Researcher: The target is the small oxygenase component of the p-cumate 2,3-dioxygenase system: MTTQAITERLLLRLEAEEFLVEEAAILDEWRMDDWLALFTEDCRYVVPSTDKPDGDPATDLTLVDDDHERLYWRVHRLKSRHAHREFPSSRTRRQISNVRILAADDDGFTATCTVVVYRYRHGQQDHFVGKYVHELVRTPDGLRIKGRRAELDLERLSPNGAISMVF

The starting design is a 72-residue minibinder: SRKQIKMLMYIINRILDRLELLLDMVETGLDTEDPKVKSIIAELEAAIDEYEDYFSYLFEQNEAAKAAEAAQ

Predicted structure:
Amino acid sequence: MTTQAITERLLLRLEAEEFLVEEAAILDEWRMDDWLALFTEDCRYVVPSTDKPDGDPATDLTLVDDDHERLYWRVHRLKSRHAHREFPSSRTRRQISNVRILAADDDGFTATCTVVVYRYRHGQQDHFVGKYVHELVRTPDGLRIKGRRAELDLERLSPNGAISMVF
Amino acid sequence: SRKQIKMLMYIINRILDRLELLLDMVETGLDTEDPKVKSIIAELEAAIDEYEDYFSYLFEQNEAAKAAEAAQ
């Protein structure tokens, strides 16, 4: 393996990590318009159901499965709640780690990471552990999200957890 | 079981998510004839059906367990 090949691999992982850390900051700062602007027009944002048990008939629906239009309305909802203070917003802190490149080509790459979201809401403190999968494409304006998948450990999901923040 | 309760909570979160999107669209001024509103209503109905199916599945599992225990 050449020095150039090793360097290119390391730079790609660093590029992915910088994007993921900045996205986490945008979300923790509740910059919803900036977050929506990270997505391509043909994007998909998915928070899947947990793996269903064998023989369980009921659970093919995802928690979130948005195209760009649905994502616009999700952001609109979150901005309305945050700005009008009709419901307490979550205070969050995202920790990004274990960044890996799954696939790459000239047009972009797919990265995974571990995420822990620490949340404080209604005097309660909890956390979500999960995995992001980002399909990122290169554009003249930088990296953009064509696909975002948030695979959650549901052991800590409360009845209102999913609707009070982005995962 | 705790795992089953977590699954019910996940399904409930799906219902609440769609309901809150619907309410936001209506509050913004879209009506029930808007295709986006109709789409959310259909998803909400499907999510409610999933809840009912899962609850029925859990009920059947509990009845089978009671029957097996009584046969001892």

How does it sit on the target?

Modeller: The prediction finds no reliable placement for it. All the structures and binding outcomes here are computed, and none has experimental support.

Researcher: What does E20→Q + M25→Q do, in the binder's first helix?

Modeller: It is disfavored by the calculation. The swaps replace a negative charge and a hydrophobic side chain with neutral amides. Neither version docks convincingly, so contacts cannot explain the difference, and the start remains the parent sequence.

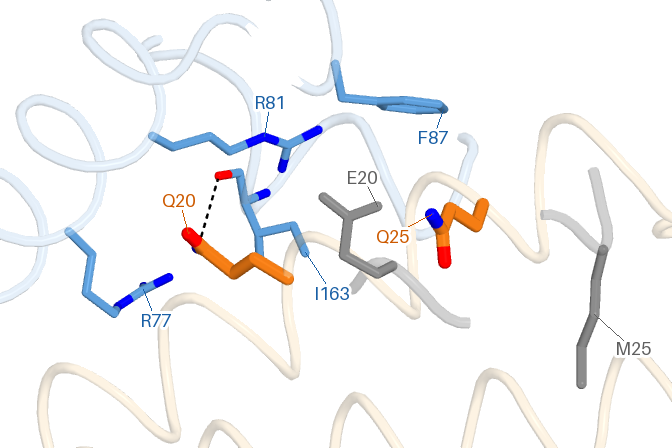
E20→Q + M25→Q near target R77, R81, F87 and I163, with the old binder overlaid on the new pose; old side chains are gray, new ones orange and target residues blue. Dashes in these pictures mark polar contacts in a single prediction; some don't hold up in repeat predictions, and the text doesn't count them.

Researcher: And L21→M, in the same helix?

Modeller: That is predicted to diminish binding and is dropped. Methionine is more flexible than leucine, but the binder still has no settled position from which to infer a reason.

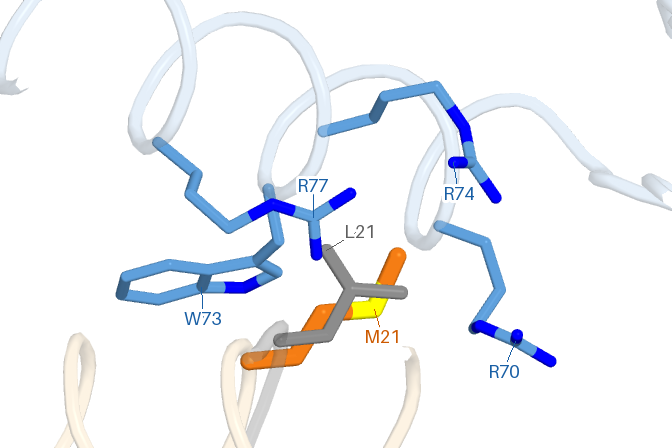
L21→M near target R70, W73, R74 and R77.

Researcher: What about Y10→F + D24→F?

Modeller: This mutant is predicted to boost binding greatly and becomes the parent sequence. A defined pose appears. Binder F10 nestles among target P48, S49, L61, T62, L63 and L154, a largely nonpolar patch that plausibly suits a ring without a hydroxyl. Further along helix 1, F24 lies against target W73, H76, R77 and S80, where aromatic rings and an arginine offer broad surfaces. The swaps arrive together, so their shares are unclear.

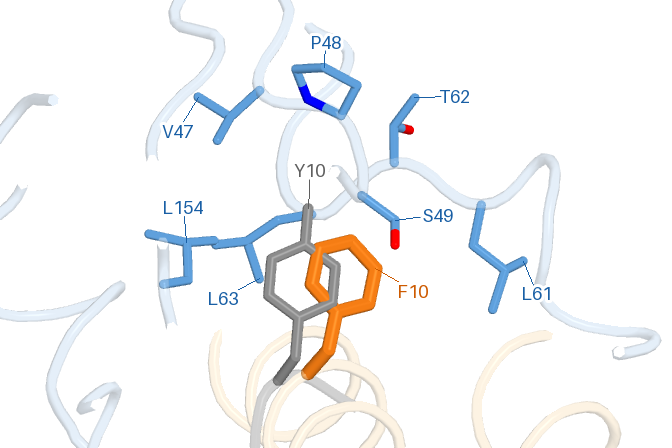
Y10→F among target V47, P48, S49, L61, T62, L63 and L154.

Researcher: What happens with F24→N alone?

Modeller: Expect a far weaker binder, according to the prediction. With a small amide replacing the ring against target W73, H76, R77 and S80, the whole pose becomes uncertain. F10 is evidently not enough here, and F24 stays.

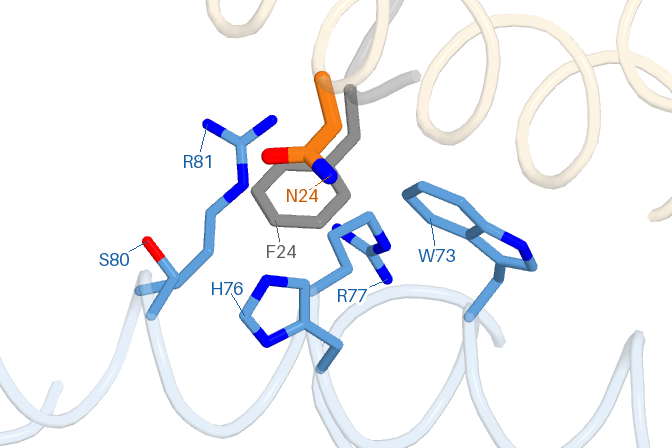
F24→N overlaid on the parent's pose, beside target W73, H76, R77, S80 and R81.

Researcher: How about E43→D, in helix 2?

Modeller: It is predicted to strengthen binding, and it carries forward. Both acids form a salt bridge with target R70. With the shorter one, binder S39 also hydrogen-bonds to R70 and L21 touches it, while L21 leaves target W73 and binder N13 leaves target A162. Aspartate may hold the arginine where neighbouring residues can reach it.

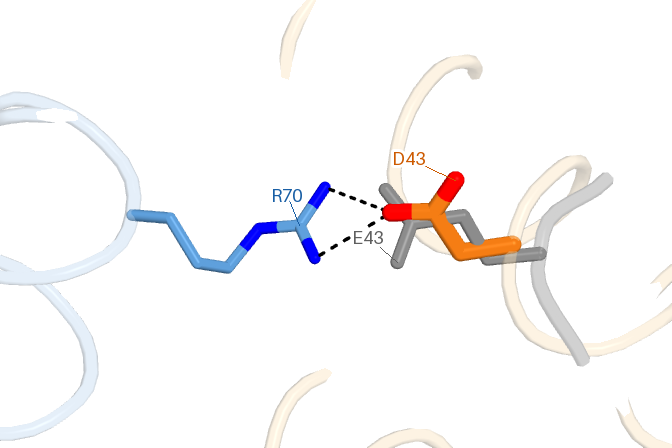
E43→D beside target R70.

Researcher: What comes of R18→I + F24→E?

Modeller: The pair is expected to hurt, so the parent sequence stands. Binder R18 hydrogen-bonds to the backbone of target L63, whereas isoleucine finds no lasting partner. E24 hydrogen-bonds to target H76 and still touches R77, but gives up W73 and S80. Binder D17 gains a salt bridge to R77, apparently too little compensation. Either swap could account for the decline.

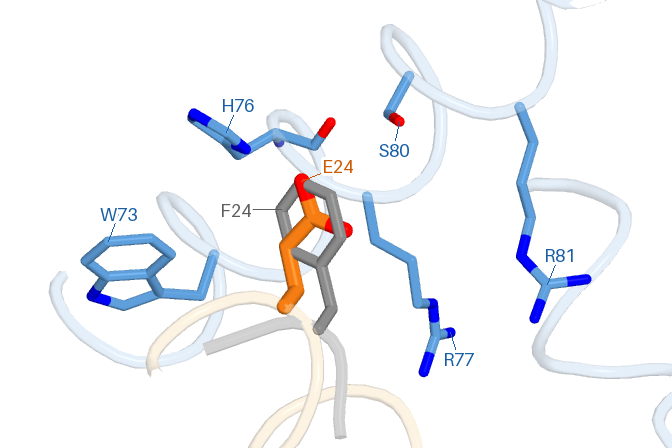
F24→E beside target W73, H76, R77, S80 and R81.

Researcher: And D17→I + L21→E?

Modeller: Binding is predicted to weaken sharply, and the mutant is set aside. In the parent, binder D17 pairs with target R74, and L21 rests against R70 and R74. The mutant has no dependable pose. Moving the acid one helical turn may both break the salt bridge and put charge where nonpolar packing is needed.

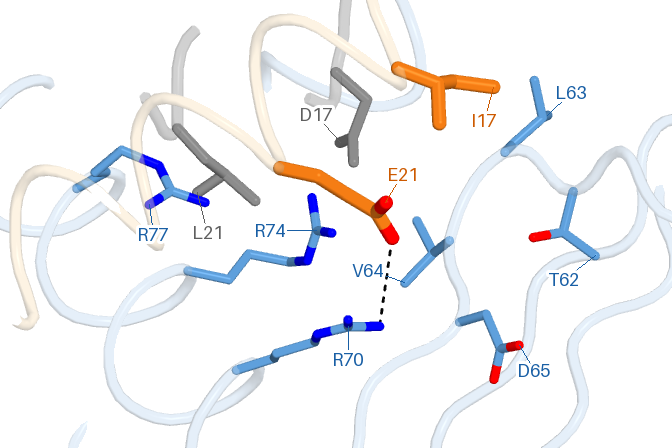
D17→I + L21→E near target T62, L63, V64, D65, R70, R74 and R77.

Researcher: What about N13→I + Y57→N, one in each helix?

Modeller: The calculation strongly disfavors it, and neither swap is kept. Binder N13 touches target L157 and P159 and hydrogen-bonds to the S158 backbone. Isoleucine loses that bond, though it reaches L63 and A162 as well. Binder Y57 covers the target loop at G55, D56 and P57, but asparagine makes no sustained contact, and binder Y54 lets go of D56 too. Losing that loop may matter, although the swaps cannot be separated.

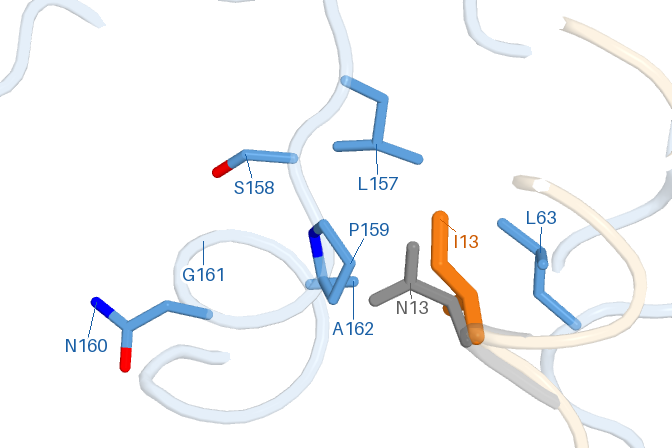
N13→I beside target L63 and the stretch from L157 to A162.

Researcher: How does M7→L + M25→I + D43→E fare?

Modeller: It is expected to be a much weaker binder and is discarded. In the parent, M7 touches target A58, M25 touches W73 and D43 pairs with R70; the mutant cannot be placed reliably. E43 allows a pose in an earlier design, so that reversal alone seems an unlikely explanation. Branched side chains may fit less easily than the flexible methionines.

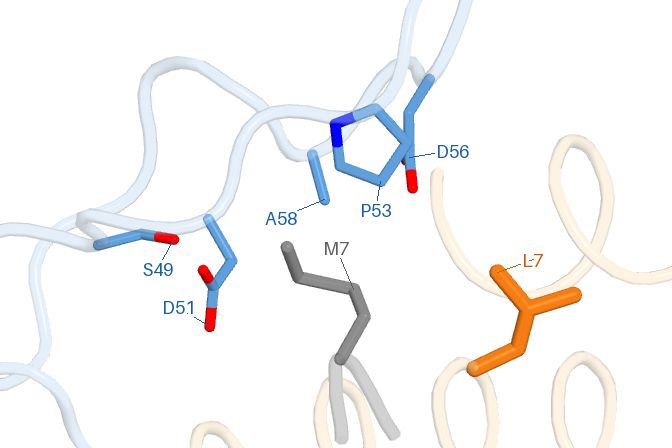
M7→L overlaid on the parent's pose, near target S49, D51, P53, D56 and A58.

Researcher: And N13→A + E20→D + L21→M?

Modeller: This combination is favored by the calculation and becomes the parent sequence. Binder A13 stays against target L157 and P159 without asparagine's backbone hydrogen bond. D20 retains glutamate's salt bridges to target R77 and R81 and its contact with I163. M21 extends leucine's reach from target R70 and R74 to W73 and R77. Elsewhere, binder F10 gains L157 and D17 gains R77, while Y54 loses its hydrogen bond to D56.

No single swap can take the credit. L21→M is disfavored in the undocked starting design, so its value may depend on its surroundings.

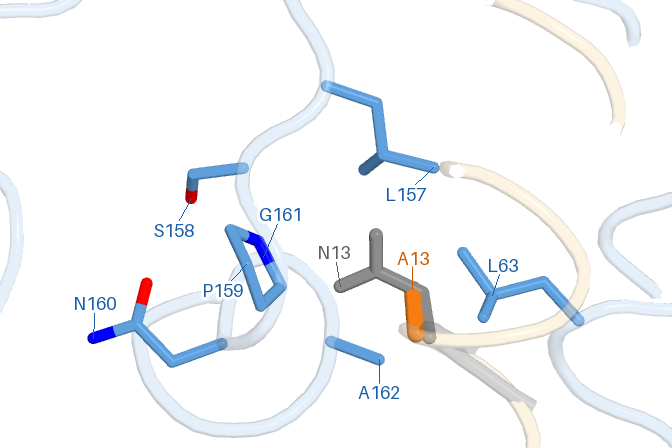
N13→A beside target L63 and the stretch from L157 to A162.

Researcher: What does F24→L + L30→Y do?

Modeller: It is predicted to diminish binding considerably and is not kept. Binder L24 touches target H76 and R77 but misses W73 and S80. In the binder's loop, Y30 meets W73 just as leucine does. Binder K36 trades W73 for a salt bridge with target E69, and M21 loses R77. Hydrophobicity alone may not suffice at position 24, though the tyrosine could share the blame.

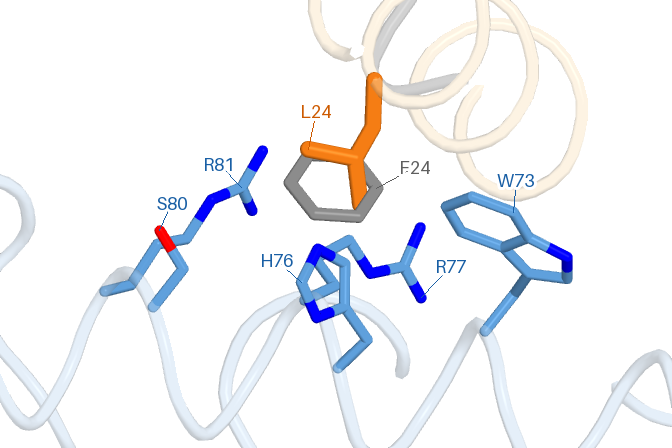
F24→L beside target W73, H76, R77, S80 and R81.

Researcher: What about D20→Y + F24→H?

Modeller: The prediction is for much weaker binding, so the parent sequence is unchanged. No trustworthy pose remains. Tyrosine cannot reproduce binder D20's salt bridges with target R77 and R81, and histidine offers a smaller, more polar ring to the surface around W73 and H76. Either change might unsettle this end of the interface.

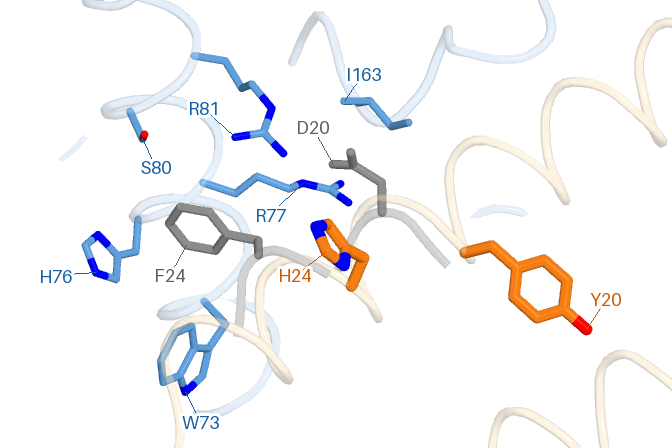
D20→Y + F24→H overlaid on the parent's pose, near target W73, H76, R77, S80, R81 and I163.

Researcher: And F24→D by itself?

Modeller: That is expected to hurt, and phenylalanine stays. Aspartate hydrogen-bonds to target H76 and touches R77, but W73 and S80 are out of reach, and binder M21 loses R77. The pose survives, perhaps because an acid suits the nearby arginines, yet the hydrogen bond seems a poor substitute for the ring's broad contact.

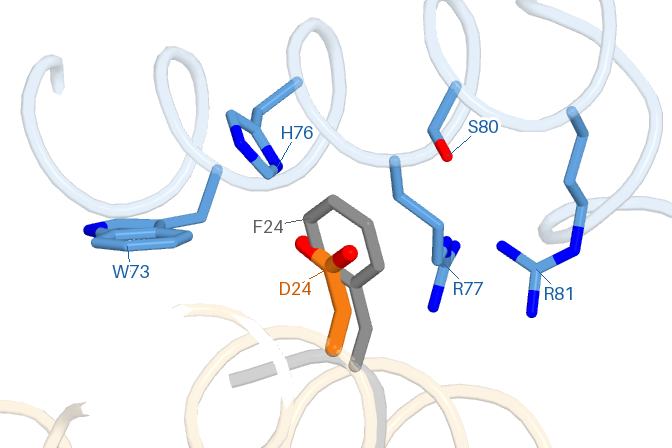
F24→D beside target W73, H76, R77, S80 and R81.

Researcher: What about M21→I + F24→D + A64→E?

Modeller: The calculation disfavors this mutant too, and it is dropped. Binder D24 behaves as before. I21 keeps target R70 and R77 but loses methionine's contacts with W73 and R74. Position 64, in helix 2, has no regular target contact with either residue. Since F24→D is disfavored alone, the effect of the other swaps is uncertain.

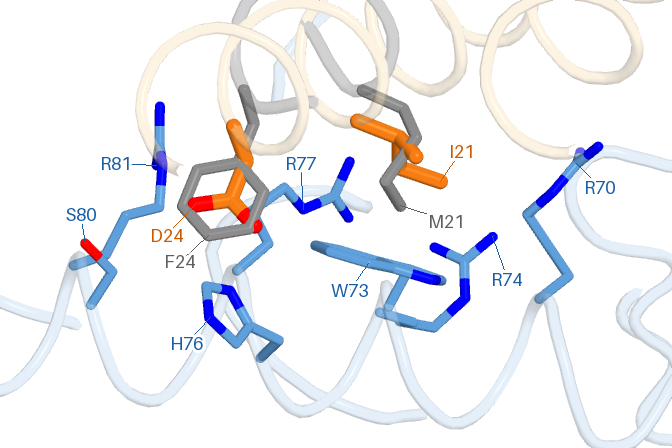
M21→I + F24→D near target R70, W73, R74, H76, R77, S80 and R81.

Researcher: How does Y57→W compare?

Modeller: Predicted binding is essentially unchanged, so tyrosine stays. Where it lies along target G55, D56 and P57, tryptophan only grazes D54 and G55. Binder R14 also loses some contact with target T62 and L63. The contacts do not explain the tie, but it suggests that close packing by residue 57 is not essential.

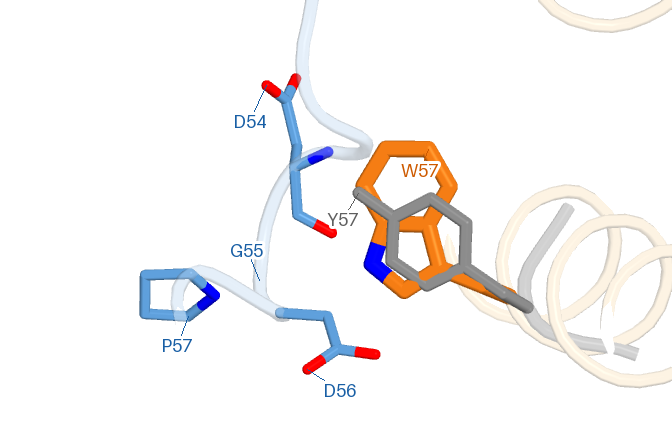
Y57→W beside target D54, G55, D56 and P57.

Researcher: And E50→L, also in helix 2?

Modeller: It is expected neither to help nor to hurt, and is not adopted. Both side chains touch target L61. Binder M7 gains target P53 and L61, but I11 loses L61, F10 loses L157 and R14 loses T62. Binder R18 also approaches the like-charged target R70. These shifts may cancel out.

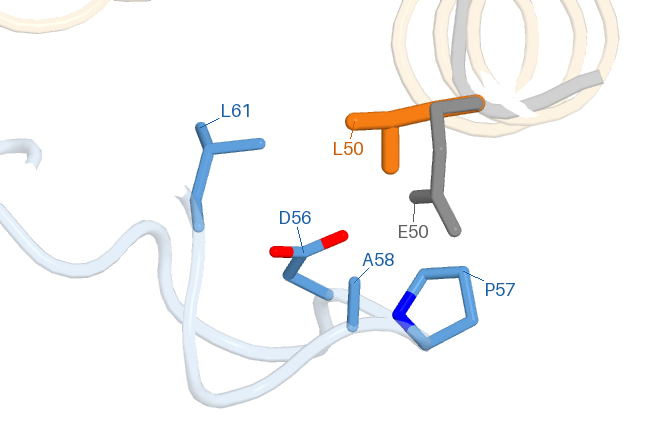
E50→L near target D56, P57, A58 and L61.

Researcher: Which design is best overall?

Modeller: The one carrying Y10→F + N13→A + E20→D + L21→M + D24→F + E43→D. It has a confident modelled interface and is predicted to bind far better than the start: SRKQIKMLMFIIARILDRLDMLLFMVETGLDTEDPKVKSIIADLEAAIDEYEDYFSYLFEQNEAAKAAEAAQ

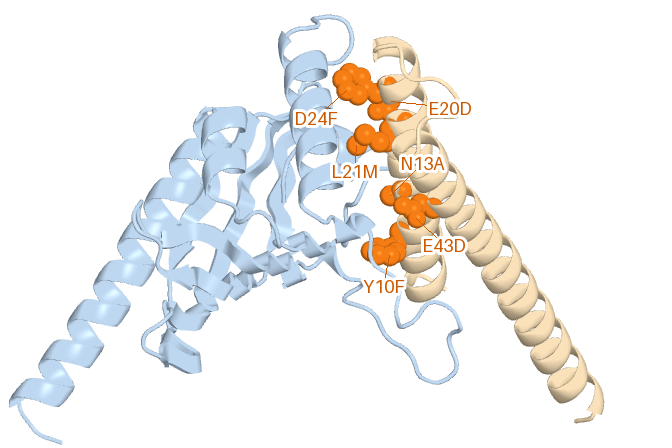
The final complex, with the target pale blue, the binder pale orange and side chains that differ from the start as orange spheres.

Researcher: What does this target want from a binder?

Modeller: The predictions favor a helix with two phenylalanine anchors. Binder F10 fills the nonpolar patch around target P48, L61, L63 and L154, and F24 covers W73, H76, R77 and S80. Position 24 has the firmest evidence, since every mutant replacing its phenylalanine is disfavored, including those with no other swap.

They also favor acids facing the target's arginines: binder D17 for R74 and R77, D20 for R77 and R81, and D43 for R70, where aspartate outperforms glutamate. Between them, flexible M21 lies across target R70, W73, R74 and R77. Small A13 fits beside target L157 and P159, while R14 and R18 hydrogen-bond to the backbone of T62 and L63, though none of these is shown to help on its own.

The calculations argue against small polar residues at binder position 24 and, less directly, against removing the acids at 17 and 20, charging position 21, or replacing the methionines at 7 and 25 with branched side chains. Leucine at 50 and tryptophan at 57 appear tolerated but bring no predicted gain.